# Nanobody edits at an interface with 2,4-dihydroxyhept-2-ene-1,7-dioic acid aldolase

The target was 2,4-dihydroxyhept-2-ene-1,7-dioic acid aldolase from Pseudomonadota.

Target sequence: MPASRAVVPTAHASRYLQQLCKHWGHKFEVSFDPAQGRVKLPFGPVDLLADDVALTVTCTIEGDGDLARMQQVVADHLNRFAHREGELAFAWQPLA

Starting nanobody, numbered sequentially: QVQLQESGGGLVQTGGSLRLSCKASGRIDDLLLMAWSRQAPGKQREFVASILIDDNSAYYSGSVKGRFTVSRDNAKETVYLQMNDLKPEDSAVYYCAALTLYEYGNREYVSTYWGRGTQVTVSS

The two are predicted to dock like this:
Amino acid sequence: MPASRAVVPTAHASRYLQQLCKHWGHKFEVSFDPAQGRVKLPFGPVDLLADDVALTVTCTIEGDGDLARMQQVVADHLNRFAHREGELAFAWQPLA
Amino acid sequence: QVQLQESGGGLVQTGGSLRLSCKASGRIDDLLLMAWSRQAPGKQREFVASILIDDNSAYYSGSVKGRFTVSRDNAKETVYLQMNDLKPEDSAVYYCAALTLYEYGNREYVSTYWGRGTQVTVSS
């Protein structure tokens, strides 16, 4: 079960978390509050943790999905919300 | 619980340099990121720079990119901020922050710890 995590530096983590979860809540199973969220994508779950200095994003593949594609889909959507501060940096690290 | 101790602030002329240090101690096993933020009088605290613990990747706000460098000494659990070509608008209290991951119940959480800050004053 491949998984990866990106610790994304931003002062607006809770805003991006909530925007992503509200956006995807129309299509997928989502639960969230201002500090944490989970979206069940077809690939598997994406988990989000928001804090003052970073948004922590964890992607987990369930089944035979493509982790790199999942990473790209999540990063692309978050970057749409981050237009004013410029492109967010996603340094994906595999989880053991 | 993480304790952060900043040092290295002071008074410097425009165009000058300072190097800030931040030593982390306590429960630092689950440290994900260390960062520098700053707050000038009458302004909100703003991001300056951060460094990821896993691979030491560094990130900068646009206003300091090219002038400031963040680095880390793994052996001393210390993060540095080298500030070059300082400008009056860089004057602020600089705060060190540490982001940690922890588990409670069956869930993961993050916490940010802040230092007390160190004053940087850049004179015209």

All structures and binding effects were computed, and only experiments could confirm them.

## The CDR2 and CDR3 faces

The first round changed the binder's Y to Q at position 59 (CDR2) and Y to D at position 109 (CDR3). Once both were in the sequence, predicted affinity was far lower. Y59 had rested against target P9 and A89, while Y109 had grazed target Q36 and L49. The variant could not be placed reliably. Losing an aromatic ring from a nonpolar patch may have mattered, but the edits were not separated. The starting design remained the parent sequence, the best so far and the basis for further edits.

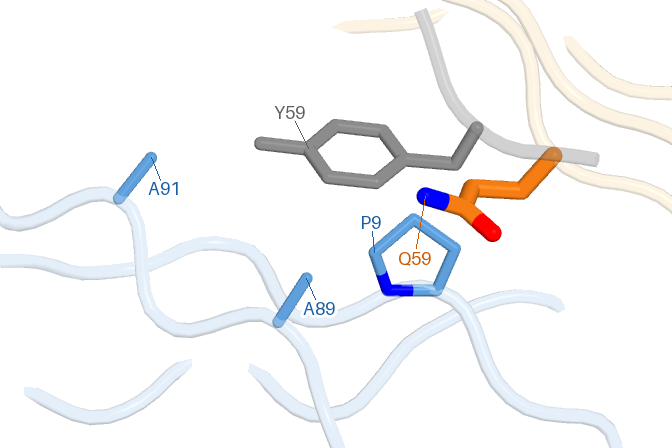
Y to Q at position 59, with the old side chain gray, the new one orange, and target P9, A89 and A91 blue. Here and below, any dashes link polar atoms that lie close in one sampled model; some don't hold up in repeat predictions, and the text doesn't count them.

Changing D to G at position 55 (CDR2) and V to T at position 110 (CDR3) made the binder's modelled hold far tighter. G55 gave up the aspartate's hydrogen bond to target Q93. V110 had lain against target L49 and D51; the similarly sized threonine kept the L49 contact and hydrogen-bonded to D51. A hydroxyl plausibly suited that carboxylate better than a methyl group, although either edit could have contributed. Both entered the parent sequence.

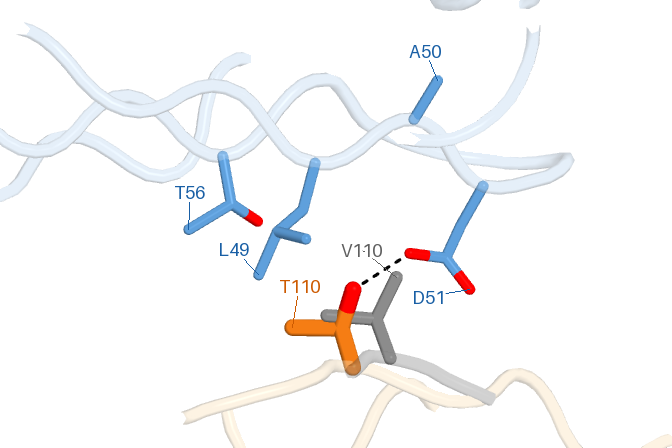
V to T at position 110, beside target L49, D51 and T56.

## The nonpolar patch at target V7, P9 and V53

Taken on its own, S to I at position 50 (CDR2) appeared to disfavor predicted binding strongly and was discarded. Serine had only brushed target P9, whereas isoleucine settled against it, as did binder framework residue F47. These added contacts did not explain the loss.

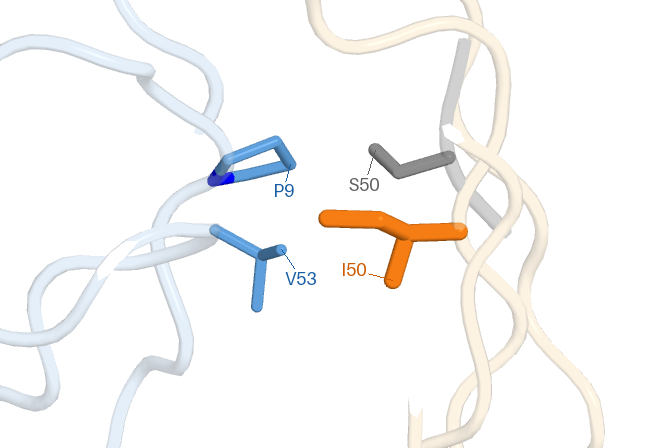
S to I at position 50, beside target P9 and V53.

After S to Y at position 50 and L to E at position 99 (CDR3), the binder was expected to bind far more loosely. S50 had skimmed target P9, and L99 had sat against target D51 and V53. No dependable pose emerged, so repulsion between the glutamate and D51, or crowding by the tyrosine, remained conjecture. Neither edit was kept.

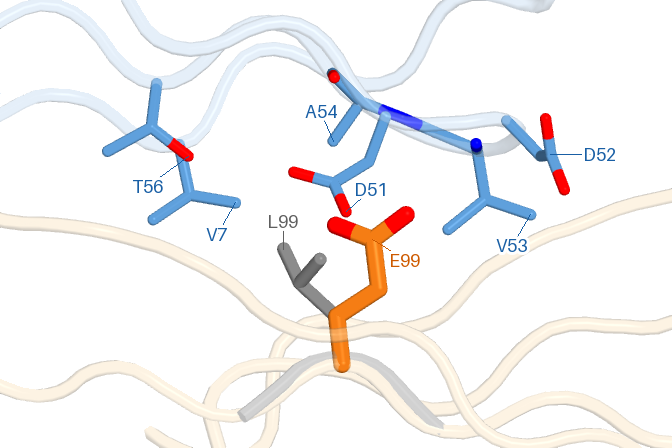
L to E at position 99, laid onto the earlier pose near target D51, D52 and V53.

Once A to M at position 35 (CDR1) was introduced, computed affinity was much lower. Both side chains met target V53, and binder F47 gained contact with target P9. However, binder L99 left target D51, and hydrogen bonds from the binder's T112 backbone to D51 and from its framework W114 to target D52 disappeared. The longer methionine may have pushed these neighbors away. Alanine stayed.

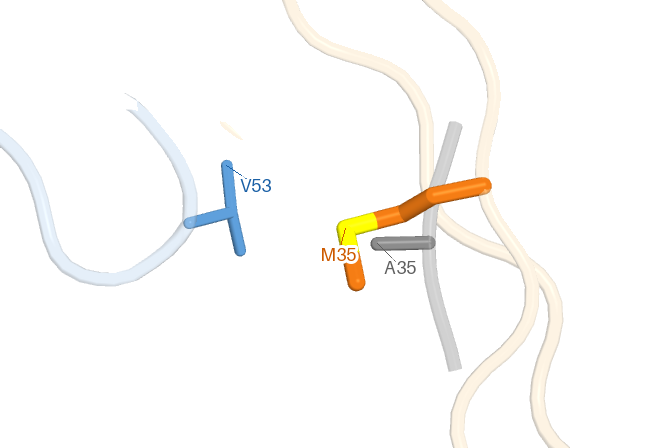
A to M at position 35, beside target V53.

The next edit was L to T at position 52 (CDR2), and its predicted effect was a far looser hold. Leucine had pressed against target V7, which the shorter, more polar threonine scarcely reached. The hydrogen bonds from the binder's T112 backbone and W114 were again lost, suggesting that this packing helped seat the wider interface. Leucine was retained.

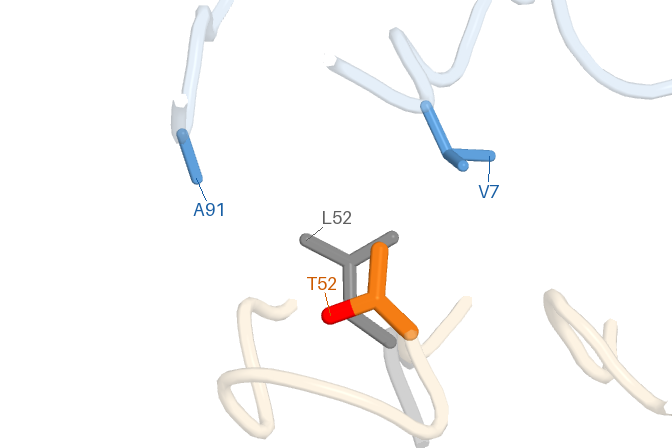
L to T at position 52, beside target V7 and A91.

## Around target D51 and P9

Taken together, Y to R at position 109 and S to R at position 111, both in CDR3, appeared roughly neutral for predicted binding. R109 replaced light contacts with target Q36 and L49 by a hydrogen bond to Q36. R111, like serine, hardly met target D51, so the opposite charges yielded no salt bridge. The parent sequence was unchanged.

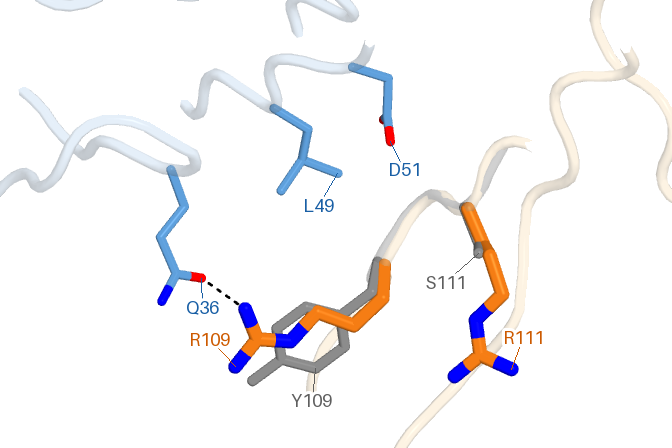
Y to R at position 109 and S to R at position 111, near target Q36, L49 and D51.

After L to F at position 99, the binder was predicted to bind much more loosely. Leucine's fit against target D51 and V53 gave way to an uncertain pose, and the edit was dropped. Phenylalanine is also hydrophobic, so its larger, rigid shape was a plausible cause.

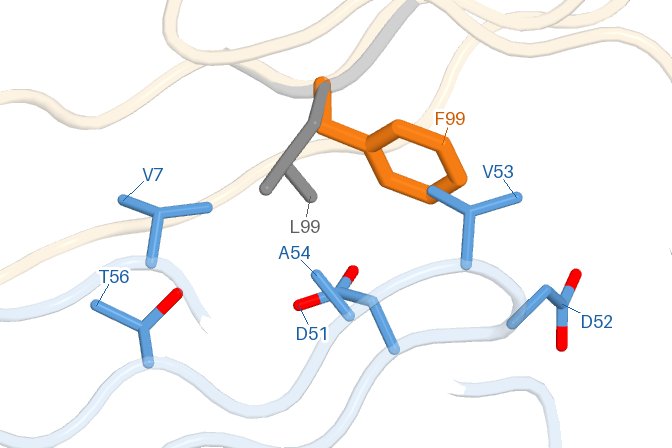
L to F at position 99, laid onto the earlier pose near target V7, D51 and V53.

With L to V at position 99 in the sequence, expected affinity was far lower. No reliable pose was obtained, but valine may have been too short to span target D51 and V53. Since both larger and smaller nonpolar residues fared badly, the site seemed to favor the particular shape of leucine, which stayed.

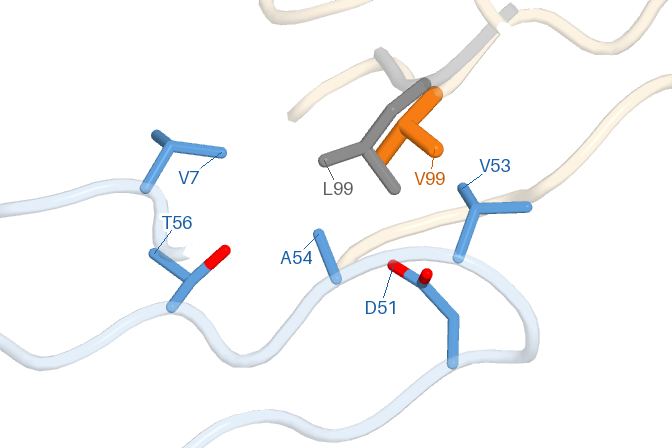
L to V at position 99, near target V7, D51 and V53.

Changing S to Q at position 50 greatly loosened the modelled hold. Serine's slight contact with target P9 gave way to a complex that could not be modelled with confidence. A longer side chain thus seemed poorly tolerated here even when polar, and serine was kept.

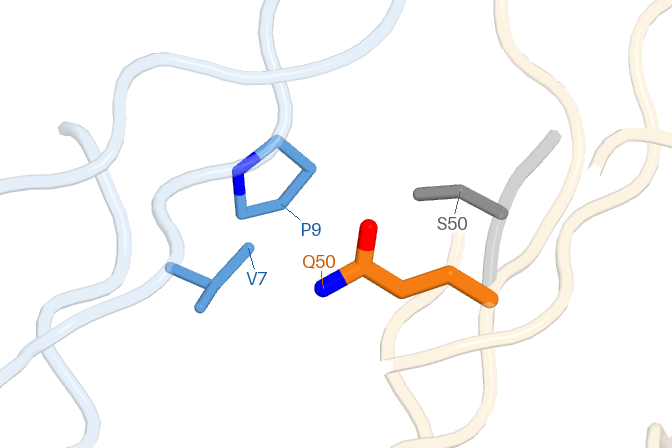
S to Q at position 50, beside target V7 and P9.

## The target strand bearing R5, V7 and P9

As a pair, L to K at position 32 (CDR1) and Y to S at position 109 appeared to disfavor computed binding and were not retained. Lysine only grazed target V7, where leucine had packed, and S109 kept just a faint contact with target L49. Binder E103 gained a salt bridge to target R5, and binder E108 gained packing with target L49 and a hydrogen bond to target T58. These gains may have been outweighed by poorer V7 packing and loss of the binder's T112 backbone bond to target D51.

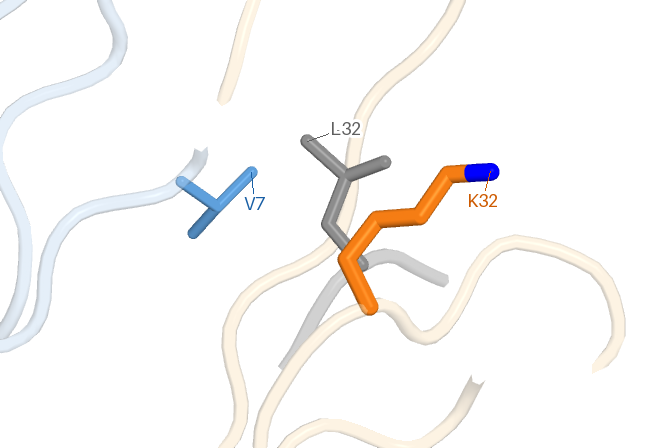
L to K at position 32, beside target V7.

After S to W at position 50 and E to W at position 108 (CDR3), predicted binding was looser. W50 reached well beyond serine, lying against target P9 and T10 and hydrogen-bonding to the target V53 backbone. Binder F47 and R107 also gained contacts. However, W108 forfeited the salt bridge to target R5, binder W114 left target D52, and the binder's T112 backbone bond was lost. Neither edit was kept. The decline was milder than with isoleucine or glutamine at position 50, so size alone did not account for that site's behavior.

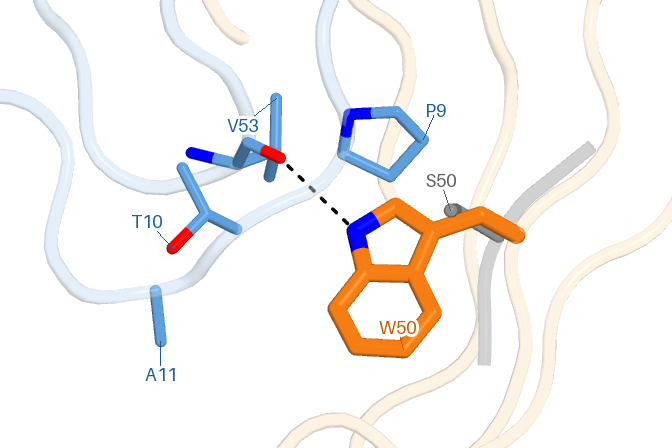
S to W at position 50, near target P9, T10 and V53.

## Target Q93 and the contacts at R5 and D51

Once D to A at position 54 (CDR2) was in place, predicted affinity was higher. Aspartate had made only glancing contact with target Q93, whereas alanine nestled against it. Removing a charge that is costly to shield from water may have allowed the closer fit. This variant became the parent sequence.

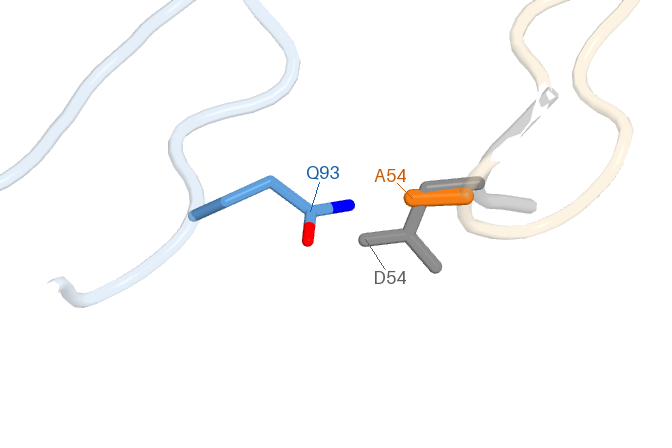
D to A at position 54, beside target Q93.

The next round combined L to D at position 32 with E to P at position 108, and the computed hold was far looser. The original residues had supplied packing at target V7 and the salt bridge to target R5. Aspartate is a poor partner for valine, and proline removes a charge while constraining the loop, but no trustworthy pose showed which mattered. Both edits were dropped.

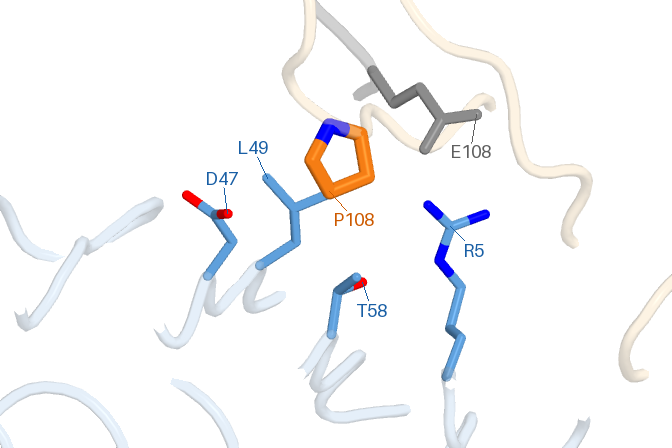
E to P at position 108, near target R5, L49 and T58.

Taken jointly, L to N at position 32 and T to I at position 112 (CDR3) appeared strongly unfavorable to predicted binding. L32 had covered target V7, while T112 had hydrogen-bonded to target D51 and leaned on target V53. The variant's placement was uncertain, though each edit reversed the polarity that its site seemed to suit. The parent sequence stood.

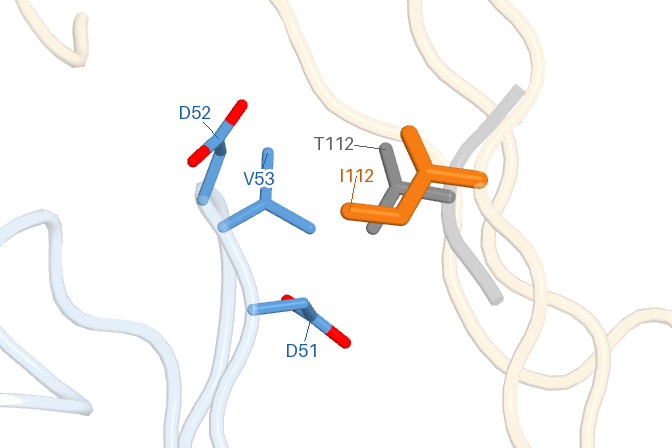
T to I at position 112, beside target D51, D52 and V53.

After A to D at position 35 and L to Q at position 99, the binder was expected to bind much more loosely. Both original residues had contacted target V53, and L99 also target D51. No convincing pose was found; polar groups beside the valine, one adding negative charge near an acidic stretch, may have been responsible. Neither was carried forward.

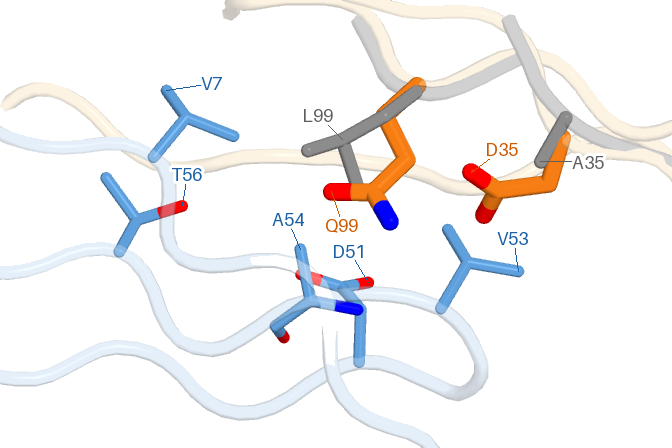
A to D at position 35 and L to Q at position 99, laid onto the earlier pose near target D51 and V53.

Once E to Q at position 108 and T to Y at position 110 were present, computed affinity was far lower. In the parent sequence, E108 had paired with target R5, and T110 had hydrogen-bonded to target D51 while resting on target T56. Lost charge or added bulk could have contributed, but the pose was too uncertain to tell. The pair was set aside.

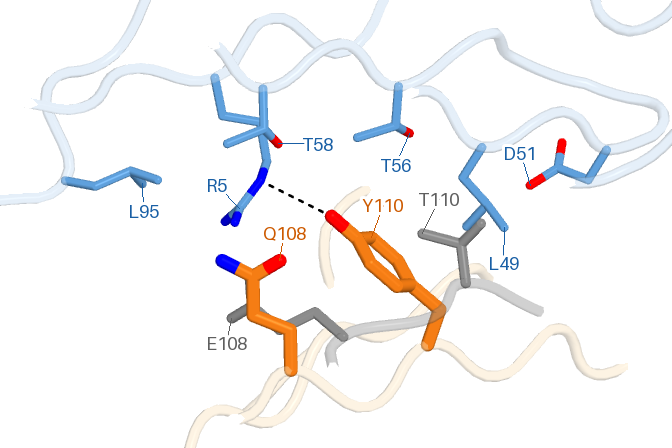
E to Q at position 108 and T to Y at position 110, near target R5, D51 and T56.

Changing L to R at position 101 (CDR3) and T to V at position 110 left the modelled hold far looser. L101 had lain along target R5, where arginine now brought two positive charges close together. Valine contacted target L49 but could not supply threonine's hydrogen bond to target D51. Binder L99 also lost D51, and binder W114 lost its bond to target D52. The result fitted a preference for T110 without isolating it, and neither edit was kept.

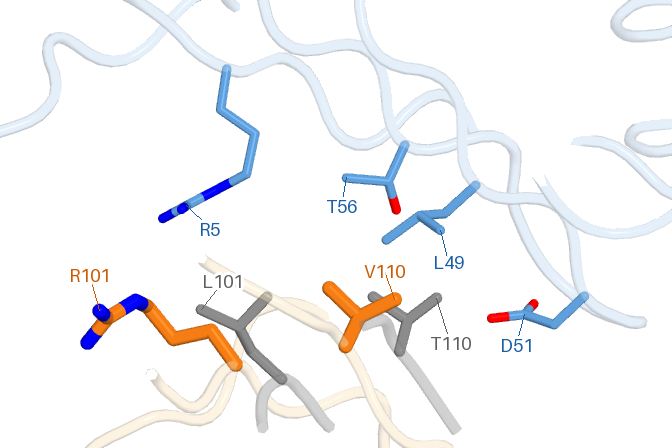
L to R at position 101 and T to V at position 110, near target R5, L49 and D51.

Taken together, A to Y at position 54 and S to I at position 57, both in CDR2, appeared to favor predicted binding and were adopted. Tyrosine kept alanine's contact with target Q93, perhaps offering it a broader surface. Isoleucine lightly reached target A91, whereas serine had had no stable partner. Packing of binder A35 with target V53 and of binder T110 with target T56 was lost, and the net gain could not be assigned to either edit.

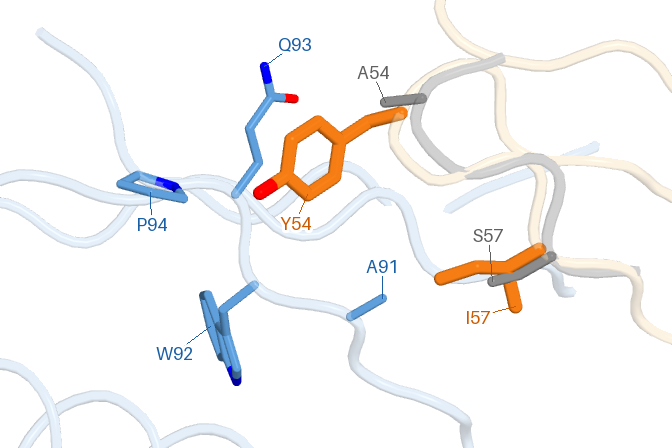
A to Y at position 54 and S to I at position 57, near target A91 and Q93.

## The interface as a whole

The best design overall was: QVQLQESGGGLVQTGGSLRLSCKASGRIDDLLLMAWSRQAPGKQREFVASILIYGNIAYYSGSVKGRFTVSRDNAKETVYLQMNDLKPEDSAVYYCAALTLYEYGNREYTSTYWGRGTQVTVSS

It differed from the start by D to Y at position 54, D to G at position 55, S to I at position 57 and V to T at position 110. Its predicted binding was far better, and its interface was modelled with confidence.

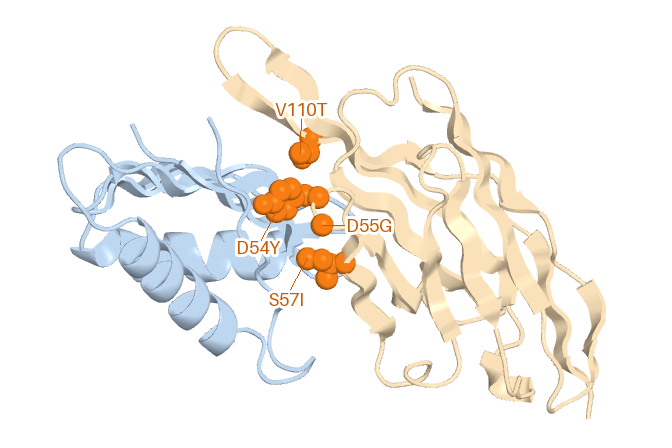
The final complex, with the target pale blue, the binder pale orange and the side chains that differ from the start as orange spheres.

The predictions favored a binder with a closely fitted nonpolar center: L32, L33 and L52 around target V7, Y59 over target P9 and A89, and specifically leucine at position 99. Around it, binder T110 and T112 hydrogen-bonded to target D51, binder W114 to target D52 and binder R107 to target Q36, while binder E108 paired with target R5. Near target Q93, uncharged residues were preferred, most clearly at binder position 54.

The predictions disfavored enlarging binder A35 or S50, swapping L52 for a short polar residue, or reshaping L99. Paired edits argued, less directly, against polar residues at position 32, a positive charge at position 101 and loss of the acid at position 108. Extra contacts were no assurance of better predicted binding, particularly when they came at the expense of hydrogen bonds to target D51 and D52.